The target is the addiction module toxin RelE from the Patescibacteria group.

Target sequence: MKVILTKHAEEKLKRKDIKKFKITKRKLRKFLENPRSRSKTKYGNFAVVDQIDQEHDVRIIYDIIEVGIKVITFHIARKQRYK

Starting minibinder sequence: DLRRRFEAETDPEKKIRIIEELLELIERALEAGADQETIDRLAAEAFRMVRKLGEQSRDRAERAKEPFYAIVSSAPPGQRAIAERAFDKAKAAQ

Here is the predicted structure of the unmutated complex.
């Protein structure tokens, strides 16, 4: 399965606040191949959520296209945890 | 000011880049917990820019709009409803 990134997603991977999580295109593909959670958004995109480390999750927004999967954007958020 | 830069710009490809800057601002504002009024205003501006670009090039306006709902859908759980309401309202106002 081919995974491509939009220009927006590629530029986001290069942001300093994102690079520290060491997320690569290869890692995004692995999340998409074996998702912990998969859903369809209100607007017809697909979303995958998975754990990137003990404190953070990633939510990946993508479309299915003829040649494979197009990752449009993603978001890294802290997990909500009690002490 | 992104609005002033957009109004002064004549090249449709450069206008797309200005719209992308606004989308990045919206994304960061959502991540920072911005309120409904702030996101409403930014979303309205984003759709206004797309509409004006569409007067020059329908194809480019459609391309510029492609990431809008993905960015809304990527919002943190508490902010997603805010983003959805803002973008749905702004679209309906066109």
């Amino acid at each position: 399965m081919k995974v491509i990134l939009t220009k927006h997603a590629e530029e986001k991977l290069k942001r300093k606040d994102i690079k520290k999580f060491k997320i690569t295109k290869r890692k995004l593909r692995k999340f998409l191949e074996n998702p912990r959670s998969r859903s369809k958004t209100k607007y017809g995109n697909f979303a995958v959520v998975d754990q990137i480390d003990q404190e953070h999750d990633v939510r990946i927004i993508y479309d299915i296209i003829e040649v494979g999967i197009k990752v449009i954007t993603f978001h890294i958020a802290r997990k909500q945890r009690y002490k | 000011d992104l609005r002033r830069r957009f109004e002064a710009e004549t090249d449709p490809e450069k206008k797309i880049r200005i719209i992308e800057e606004l989308l990045e601002l919206i994304e960061r504002a959502l991540e920072a917990g911005a309120d409904q009024e702030t996101i409403d205003r930014l979303a309205a501006e984003a759709f206004r820019m797309v509409r004006k670009l569409g007067e020059q090039s329908r194809d480019r306006a459609e391309r510029a709009k492609e990431p809008f709902y993905a960015i809304v859908s990527s919002a943190p759980p508490g902010q997603r409803a805010i983003a959805e309401r803002a973008f749905d309202k702004a679209k309906a106002a066109q």

All structures and binding effects described here are computed predictions, not measurements.

Does binding survive p.Arg17Lys + p.Arg80Met intact? In the starting binder, the first incumbent, Arg17 has no steady partner and Arg80 sits near the like-charged target Arg59. No, predicted binding weakens, and the incumbent stays. The variant cannot be placed reliably on the target, so no contacts explain why removing an apparent repulsion fails to help.

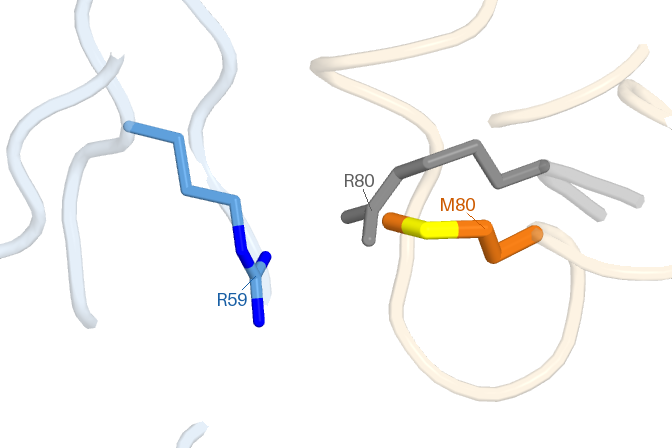
Close-up of p.Arg80Met, with the old side chain gray, the new one orange and target Arg59 blue. Only one of the repeated predictions is pictured each time, with dashes for its possible hydrogen bonds; the text counts only contacts that most of the models share.

Suppose p.Glu24Asp + p.Glu31Tyr were present in helix 2, where binder Glu24 grazes target Arg15 and binder Glu31 rests against target His75. Would the binder be poorer? Yes, it is predicted to be, and both mutations are dropped. No dependable complex emerges; a shorter acid or a bulky ring may suit this basic surface less well.

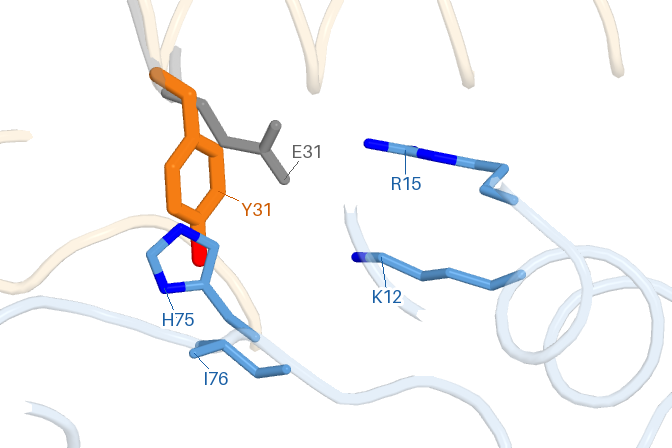
The p.Glu31Tyr mutation, overlaid on the incumbent's pose, with target Lys12, Arg15 and His75.

Is p.Ala70Leu + p.Ser74Ala likely to hurt the interaction? Binder Ala70, in helix 4, nestles against target Ile61 and Ile72, while binder Ser74 skims target Arg59, Ile61, Thr73 and His75. Yes, it is predicted to hurt, and the incumbent stands. The new arrangement is uncertain, but leucine may be too large to lie against these target strands.

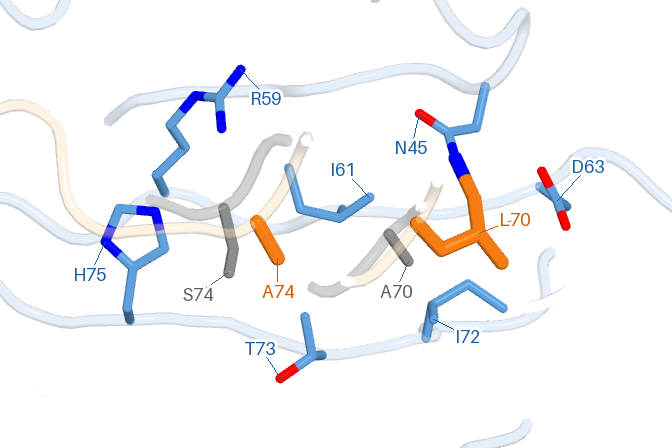
Close-up of p.Ala70Leu + p.Ser74Ala with target Arg59, Ile61, Ile72 and His75.

Binder Glu66 forms a salt bridge with target Lys70, and binder Glu84 leans on target Lys42 and Tyr43. Does binding survive the charge reversals p.Glu66Arg + p.Glu84Lys intact? No, modelled binding weakens, and the pair is set aside. There is no trustworthy structure to inspect. The new lysine might repel target Lys42, though this trial cannot separate the two mutations.

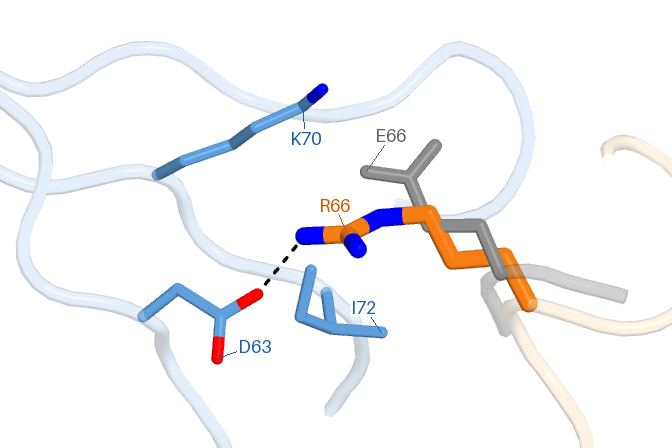
Close-up of p.Glu66Arg with target Asp63, Lys70 and Ile72.

Suppose p.Glu31Arg + p.Ser74Ala replaced the binder glutamate lying against target His75 and the serine brushing the target's strands. Would this make a poorer binder? Yes, a poorer one is predicted, so nothing changes. Its position on the target is unresolved. Arginine may be unwelcome near target Lys12 and Arg15, although the missing serine hydroxyl could also matter.

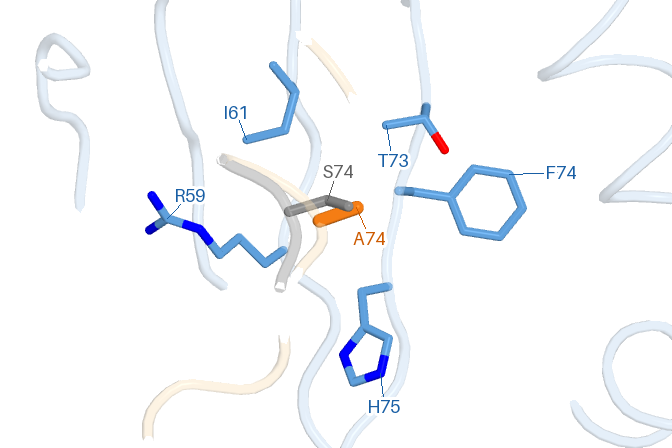
The p.Ser74Ala mutation, overlaid on the incumbent's pose, with target Arg59, Ile61, Thr73 and His75.

Would p.Glu27Ala + p.Pro67Glu be likely to hurt? Binder Glu27 hydrogen-bonds to target His8 and Thr73 and pairs with target Lys12, while binder Pro67 only just reaches target Ile72. Yes, the computed interaction suffers, and neither mutation is kept. No clear binding mode appears, but alanine can supply neither the charge nor the side-chain hydrogen bonds of glutamate, a plausible cost.

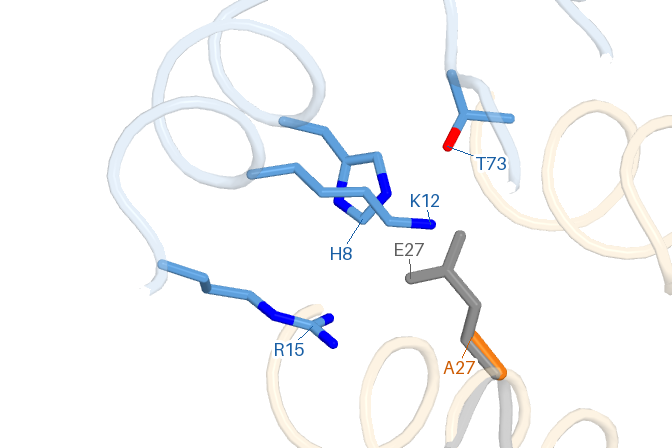
The p.Glu27Ala mutation, overlaid on the incumbent's pose, with target His8, Lys12 and Thr73.

Does binding come through p.Arg28Trp + p.Arg80Tyr intact? Both binder arginines face like charges, Arg28 near target Arg15 and Arg80 near target Arg59. No, it is expected to weaken, and the incumbent holds. Without a reliable model of the complex the cause stays open; the aromatic bulk may cost more than any relief from repulsion returns.

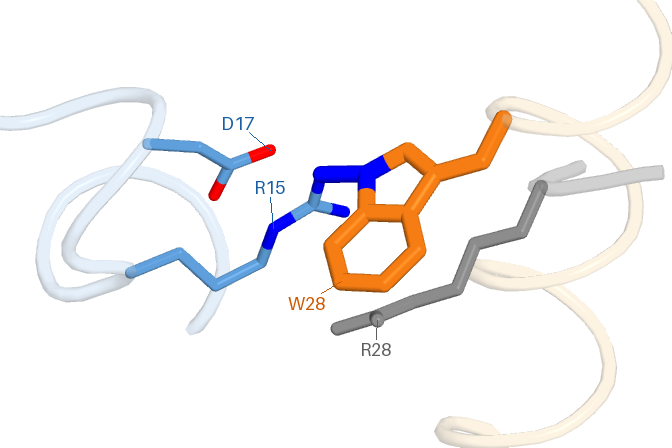
Close-up of p.Arg28Trp with target Arg15 and Asp17.

Suppose the binder carried p.Glu27Arg + p.Glu84Leu, giving up the acid paired with target Lys12 and the one beside target Lys42 and Tyr43. Would it bind less well? Yes, according to the prediction, and the pair is discarded. Its contacts cannot be established, but a positive charge facing target Lys12 would probably turn attraction into repulsion.

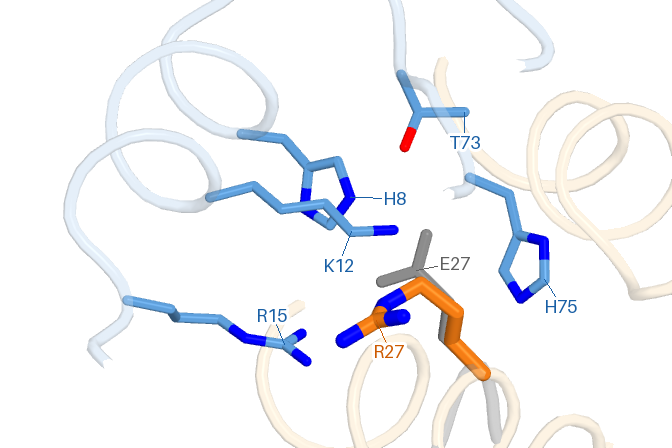
The p.Glu27Arg mutation, overlaid on the incumbent's pose, with target His8, Lys12, Arg15 and Thr73.

Is p.Glu66Arg + p.Phe87Val likely to hurt the interaction, given that binder Glu66 pairs with target Lys70 and binder Phe87 has no lasting target contact? No, it is predicted to help, and this variant becomes the incumbent. Binder Arg66 forms a salt bridge with target Asp63 and a hydrogen bond to the backbone of target Tyr43, against which binder Val87 now packs. Binder Arg28 settles against target Arg15, while binder Asp88 loses its hydrogen bond to target Tyr43. Both the new charge pair and the compact hydrophobic contact may contribute. Arg66 fared worse alongside p.Glu84Lys, so the accompanying mutation evidently matters.

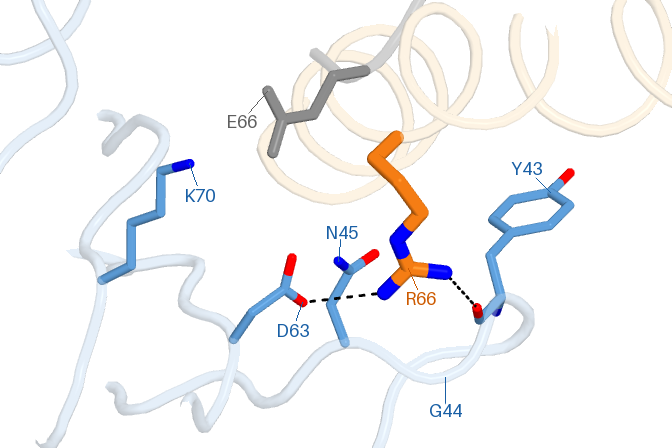
Close-up of p.Glu66Arg with target Tyr43, Asp63 and Lys70.

Does binding survive p.Ser73Asn + p.Lys89Arg intact? Binder Ser73 fits against target Thr41 and Ile61, with its backbone hydrogen-bonded to target Arg59; binder Lys89 has no steady partner. No, predicted binding weakens sharply, and the incumbent remains. The variant finds no convincing placement. Crowding at position 73 seems a likelier cause than the conservative change at 89.

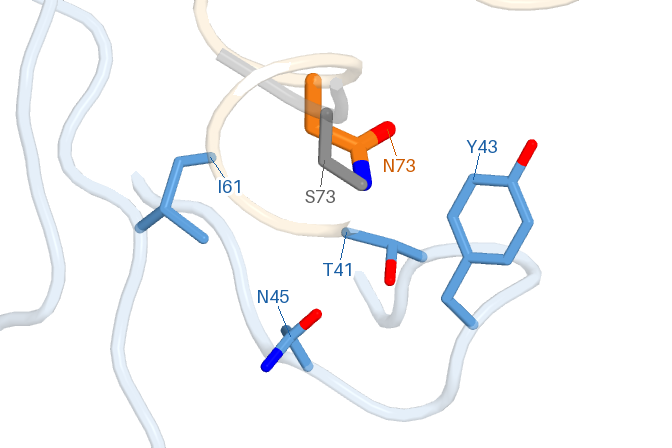
Close-up of p.Ser73Asn with target Thr41, Tyr43, Asn45 and Ile61.

Suppose p.Glu27Asp + p.Pro67Thr were present, shortening the binder acid that engages target His8, Lys12 and Thr73 and replacing the proline that grazes target Ile72. Would the binder be poorer? No, it is predicted to be far better, and both mutations join the incumbent. Binder Asp27 keeps the salt bridge to target Lys12 but gives up the hydrogen bonds, and binder Thr67 and Ile71 now lie against target His8. Binder Glu24 gains a salt bridge to target Arg15, although binder Arg17 approaches the like-charged target Lys7. The shorter acid may free the histidine to meet helix 4, and removing proline may steady that helix; neither effect is isolated.

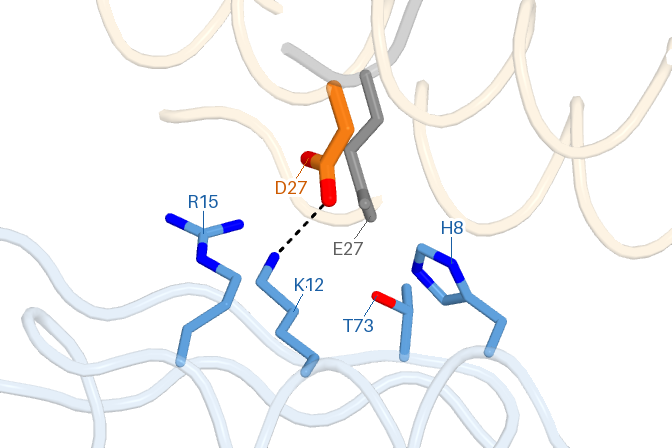
Close-up of p.Glu27Asp with target His8, Lys12, Arg15 and Thr73.

Is p.Ser73Asn + p.Ser74Ala likely to do harm, when both binder serines touch target Ile61 and Ser73 also meets target Thr41 and Arg59? Yes, the predicted harm is large, and the serines stay. Binder Asn73 adds hydrogen bonds to target Thr41, Asn45 and the Lys42 backbone, while binder Ala74 still touches target Ile61. These contacts do not explain the loss, though burying a larger polar group may be costly.

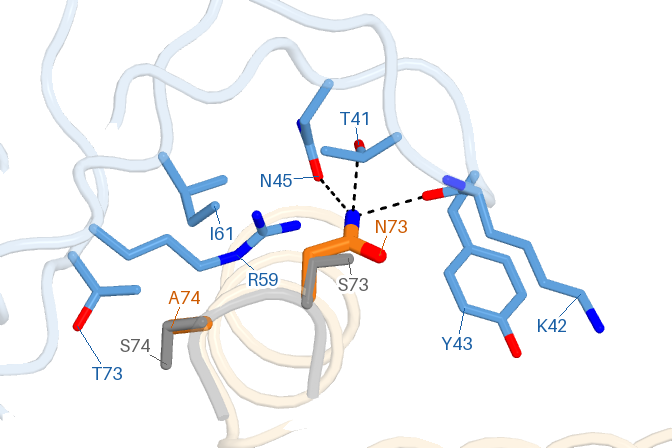
Close-up of p.Ser73Asn + p.Ser74Ala with target Thr41, Lys42, Asn45 and Ile61.

Binder Ala70 sits against target Ile61 and Ile72, and binder Ser74 against the same Ile61. Does binding withstand p.Ala70Gly + p.Ser74Ala? No, computed binding falls steeply, and the pair is rejected. Binder Ala74 retains its contact, but Gly70 trades hydrophobic packing for a backbone hydrogen bond to target Asn45. Binder Glu24 and Asp27 pick up target His8, while binder Glu24 and Arg28 lose their bridge and packing with target Arg15. Glycine may leave a gap and loosen the helix.

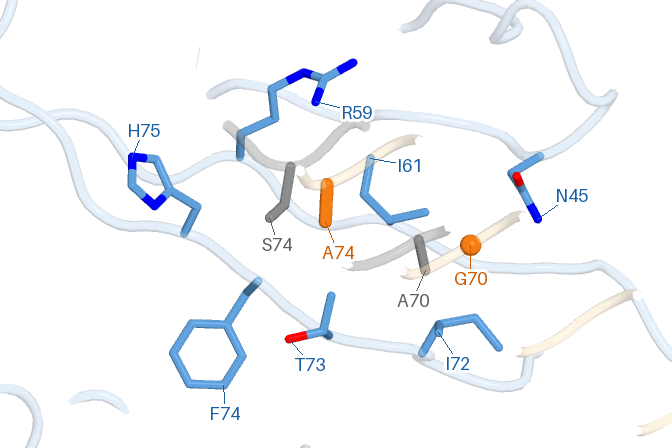
Close-up of p.Ala70Gly + p.Ser74Ala with target Asn45, Ile61 and Ile72.

Suppose p.Arg63Glu + p.Ser73Asn changed a binder arginine with no stable target contact and the serine beside target Thr41 and Ile61. Would binding be poorer? Yes, in the prediction, and the incumbent is retained. Binder Glu63 finds no partner, and Asn73 makes its extra hydrogen bonds again. Binder Arg28 stops packing against target Arg15 and binder Glu31 loses a salt bridge to target Lys12, which may outweigh those bonds.

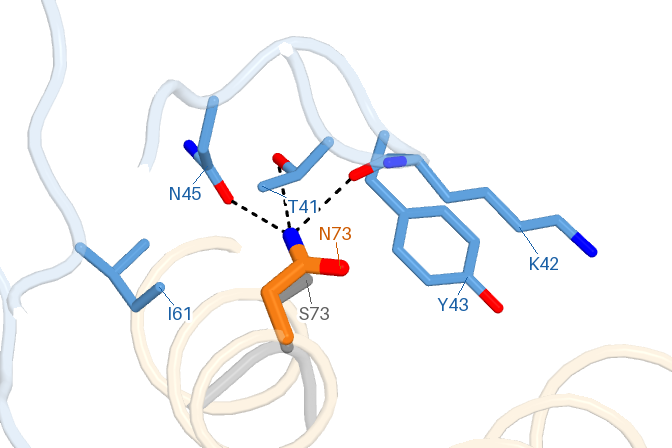
Close-up of p.Ser73Asn with target Thr41, Lys42, Asn45 and Ile61.

Would p.Arg4Glu + p.Ala70Gly hurt the interaction? Binder Arg4, in helix 1, has no regular target contact, whereas the methyl group of binder Ala70 meets target Ile61 and Ile72. Yes, it is expected to, and neither is adopted. Binder Glu4 stays unengaged, and Gly70 merely brushes the target's strands. Target His8 gains hydrogen bonds from binder Glu24 and Asp27 but loses binder Thr67, and the Glu24 bridge to target Arg15 breaks. Both glycine trials suggest that the methyl group helps seat the binder.

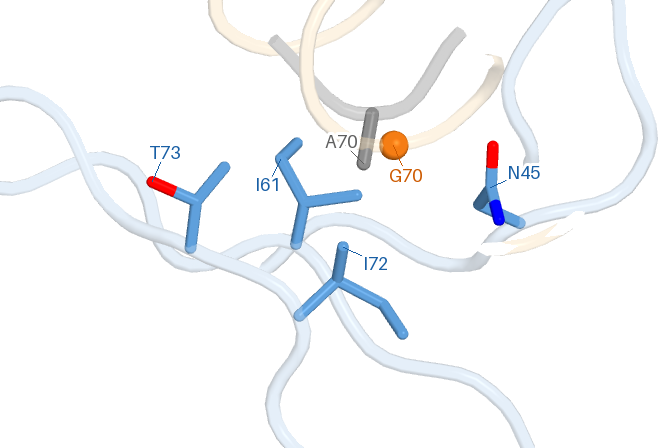
Close-up of p.Ala70Gly with target Asn45, Ile61, Ile72 and Thr73.

Does binding survive p.Ile39Met + p.Ser73Asn intact? Binder Ile39, in helix 3, lacks a steady target partner, while binder Ser73 adjoins target Thr41 and Ile61. No, modelled binding weakens, leaving the incumbent in place. Binder Met39 gains no contact, and Asn73 repeats its hydrogen bonds. Binder Thr67 reaches target Ile72, but binder Val72 parts from target Tyr43, perhaps because asparagine nudges helix 4.

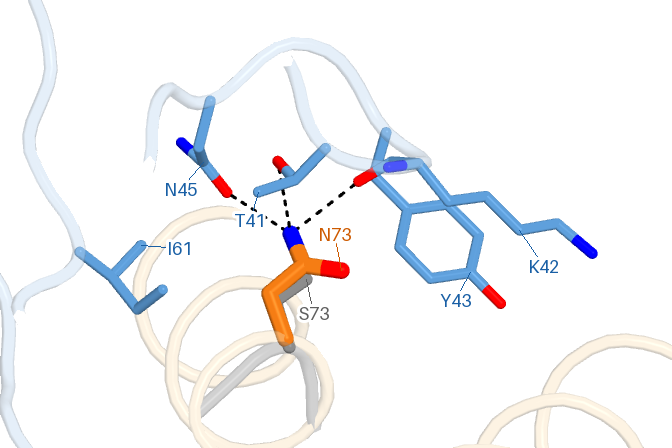
Close-up of p.Ser73Asn with target Thr41, Tyr43, Asn45 and Ile61.

Suppose p.Arg3Glu + p.Ser73Asn were present, altering an unengaged binder arginine and that same serine against target Thr41 and Ile61. Would this be a poorer binder? Yes, a much poorer one is predicted, and it is not kept. Binder Glu3 has no steady contact, and Asn73 bonds as before. Target Tyr43 gains a backbone hydrogen bond from binder Arg66 but loses binder Val72. Asparagine is never tested alone, yet its losses with different companions suggest that this site prefers the smaller serine.

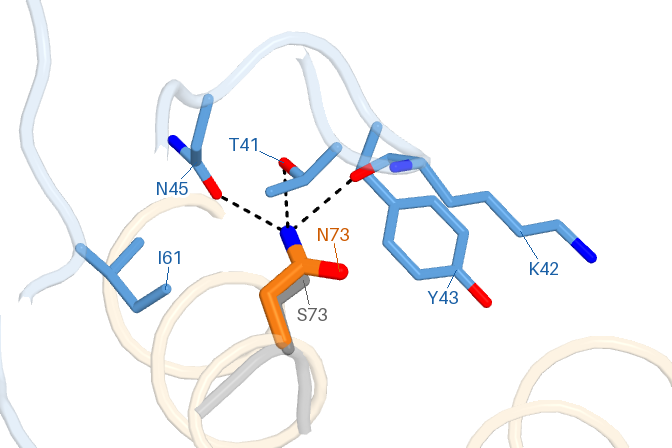
Close-up of p.Ser73Asn with target Thr41, Lys42, Tyr43 and Asn45.

Is p.Glu31Leu + p.Thr67Glu likely to hurt? In the incumbent, Glu31 bridges to target Lys12 and Arg15, touches target His75 and lies near target Asp17, while binder Thr67 rests on target His8. Yes, it is predicted to hurt greatly, and both mutations are dropped. Binder Leu31 keeps only the contact with target His75, and binder Glu67 lies against target Ile72 instead of His8. The lost salt bridges and histidine packing could each contribute.

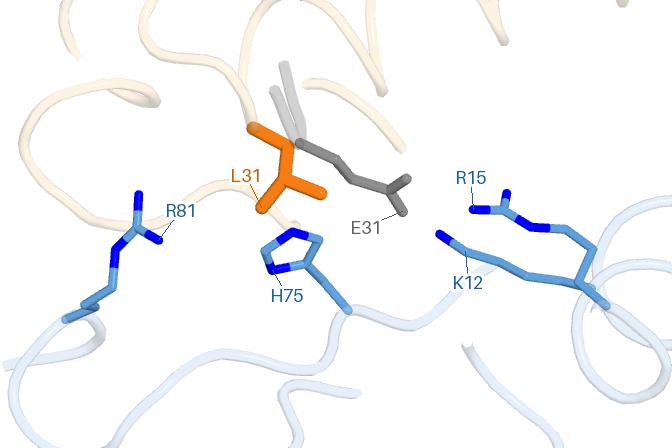
Close-up of p.Glu31Leu with target Lys12, Arg15 and His75.

Does binding survive p.Arg80Gln + p.Asp88Ser in helix 5, where binder Arg80 neighbours target Arg59 and binder Asp88 pairs with target Lys42? No, predicted binding is far weaker, and the incumbent stays. Neither new side chain holds on to the target. Binder Glu84 takes over the bridge to target Lys42, but packing is lost between binder Glu31 and target His75, and between binder Ser74 and target Ile61. The original residues may help orient the whole binder.

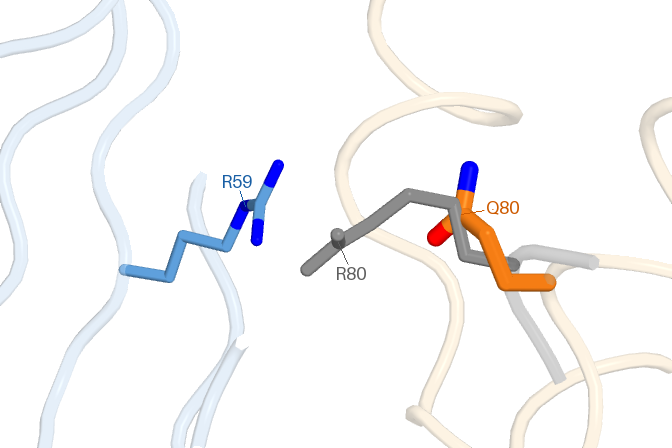
Close-up of p.Arg80Gln with target Arg59.

The best design overall carries p.Glu27Asp + p.Glu66Arg + p.Pro67Thr + p.Phe87Val. It is predicted to bind far better than the starting design, and its interface is modelled with confidence.

Final sequence: DLRRRFEAETDPEKKIRIIEELLELIDRALEAGADQETIDRLAAEAFRMVRKLGEQSRDRAERAKRTFYAIVSSAPPGQRAIAERAVDKAKAAQ

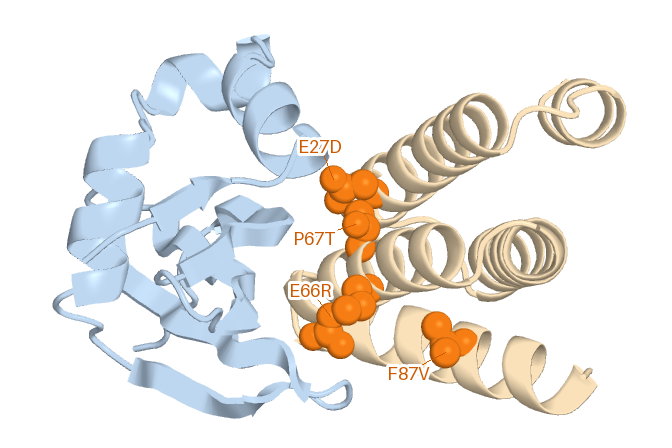
The whole final complex, with the target pale blue, the binder pale orange and the side chains that differ from the start as orange spheres.

Because the mutations came in pairs, preferences at single positions are inferences. Along binder helix 2, the predictions favor acids facing the target's basic residues: Glu20 for target Lys7, Glu24 for target Arg15, the short Asp27 for target Lys12, and Glu31 for target Lys12 and Arg15.

On helix 4, they favor a positive Arg66 opposite target Asp63, Thr67 and Ile71 against target His8, and small side chains at binder positions 70, 73 and 74, where alanine and two serines fit around target Ile61. Target Tyr43 is well served by packing from binder Tyr69, Val72, Glu84 and a compact Val87, with binder Asp88 pairing with the adjacent target Lys42.

The predictions argue against removing the acids at binder positions 27, 31, 84 and 88, and against glutamate at 67, glycine or leucine at 70, asparagine at 73 and alanine at 74. They also favor leaving binder Arg28 and Arg80 in place despite their like-charged neighbours. On this target, neither removing an apparent repulsion nor adding hydrogen bonds is enough to ensure better predicted binding.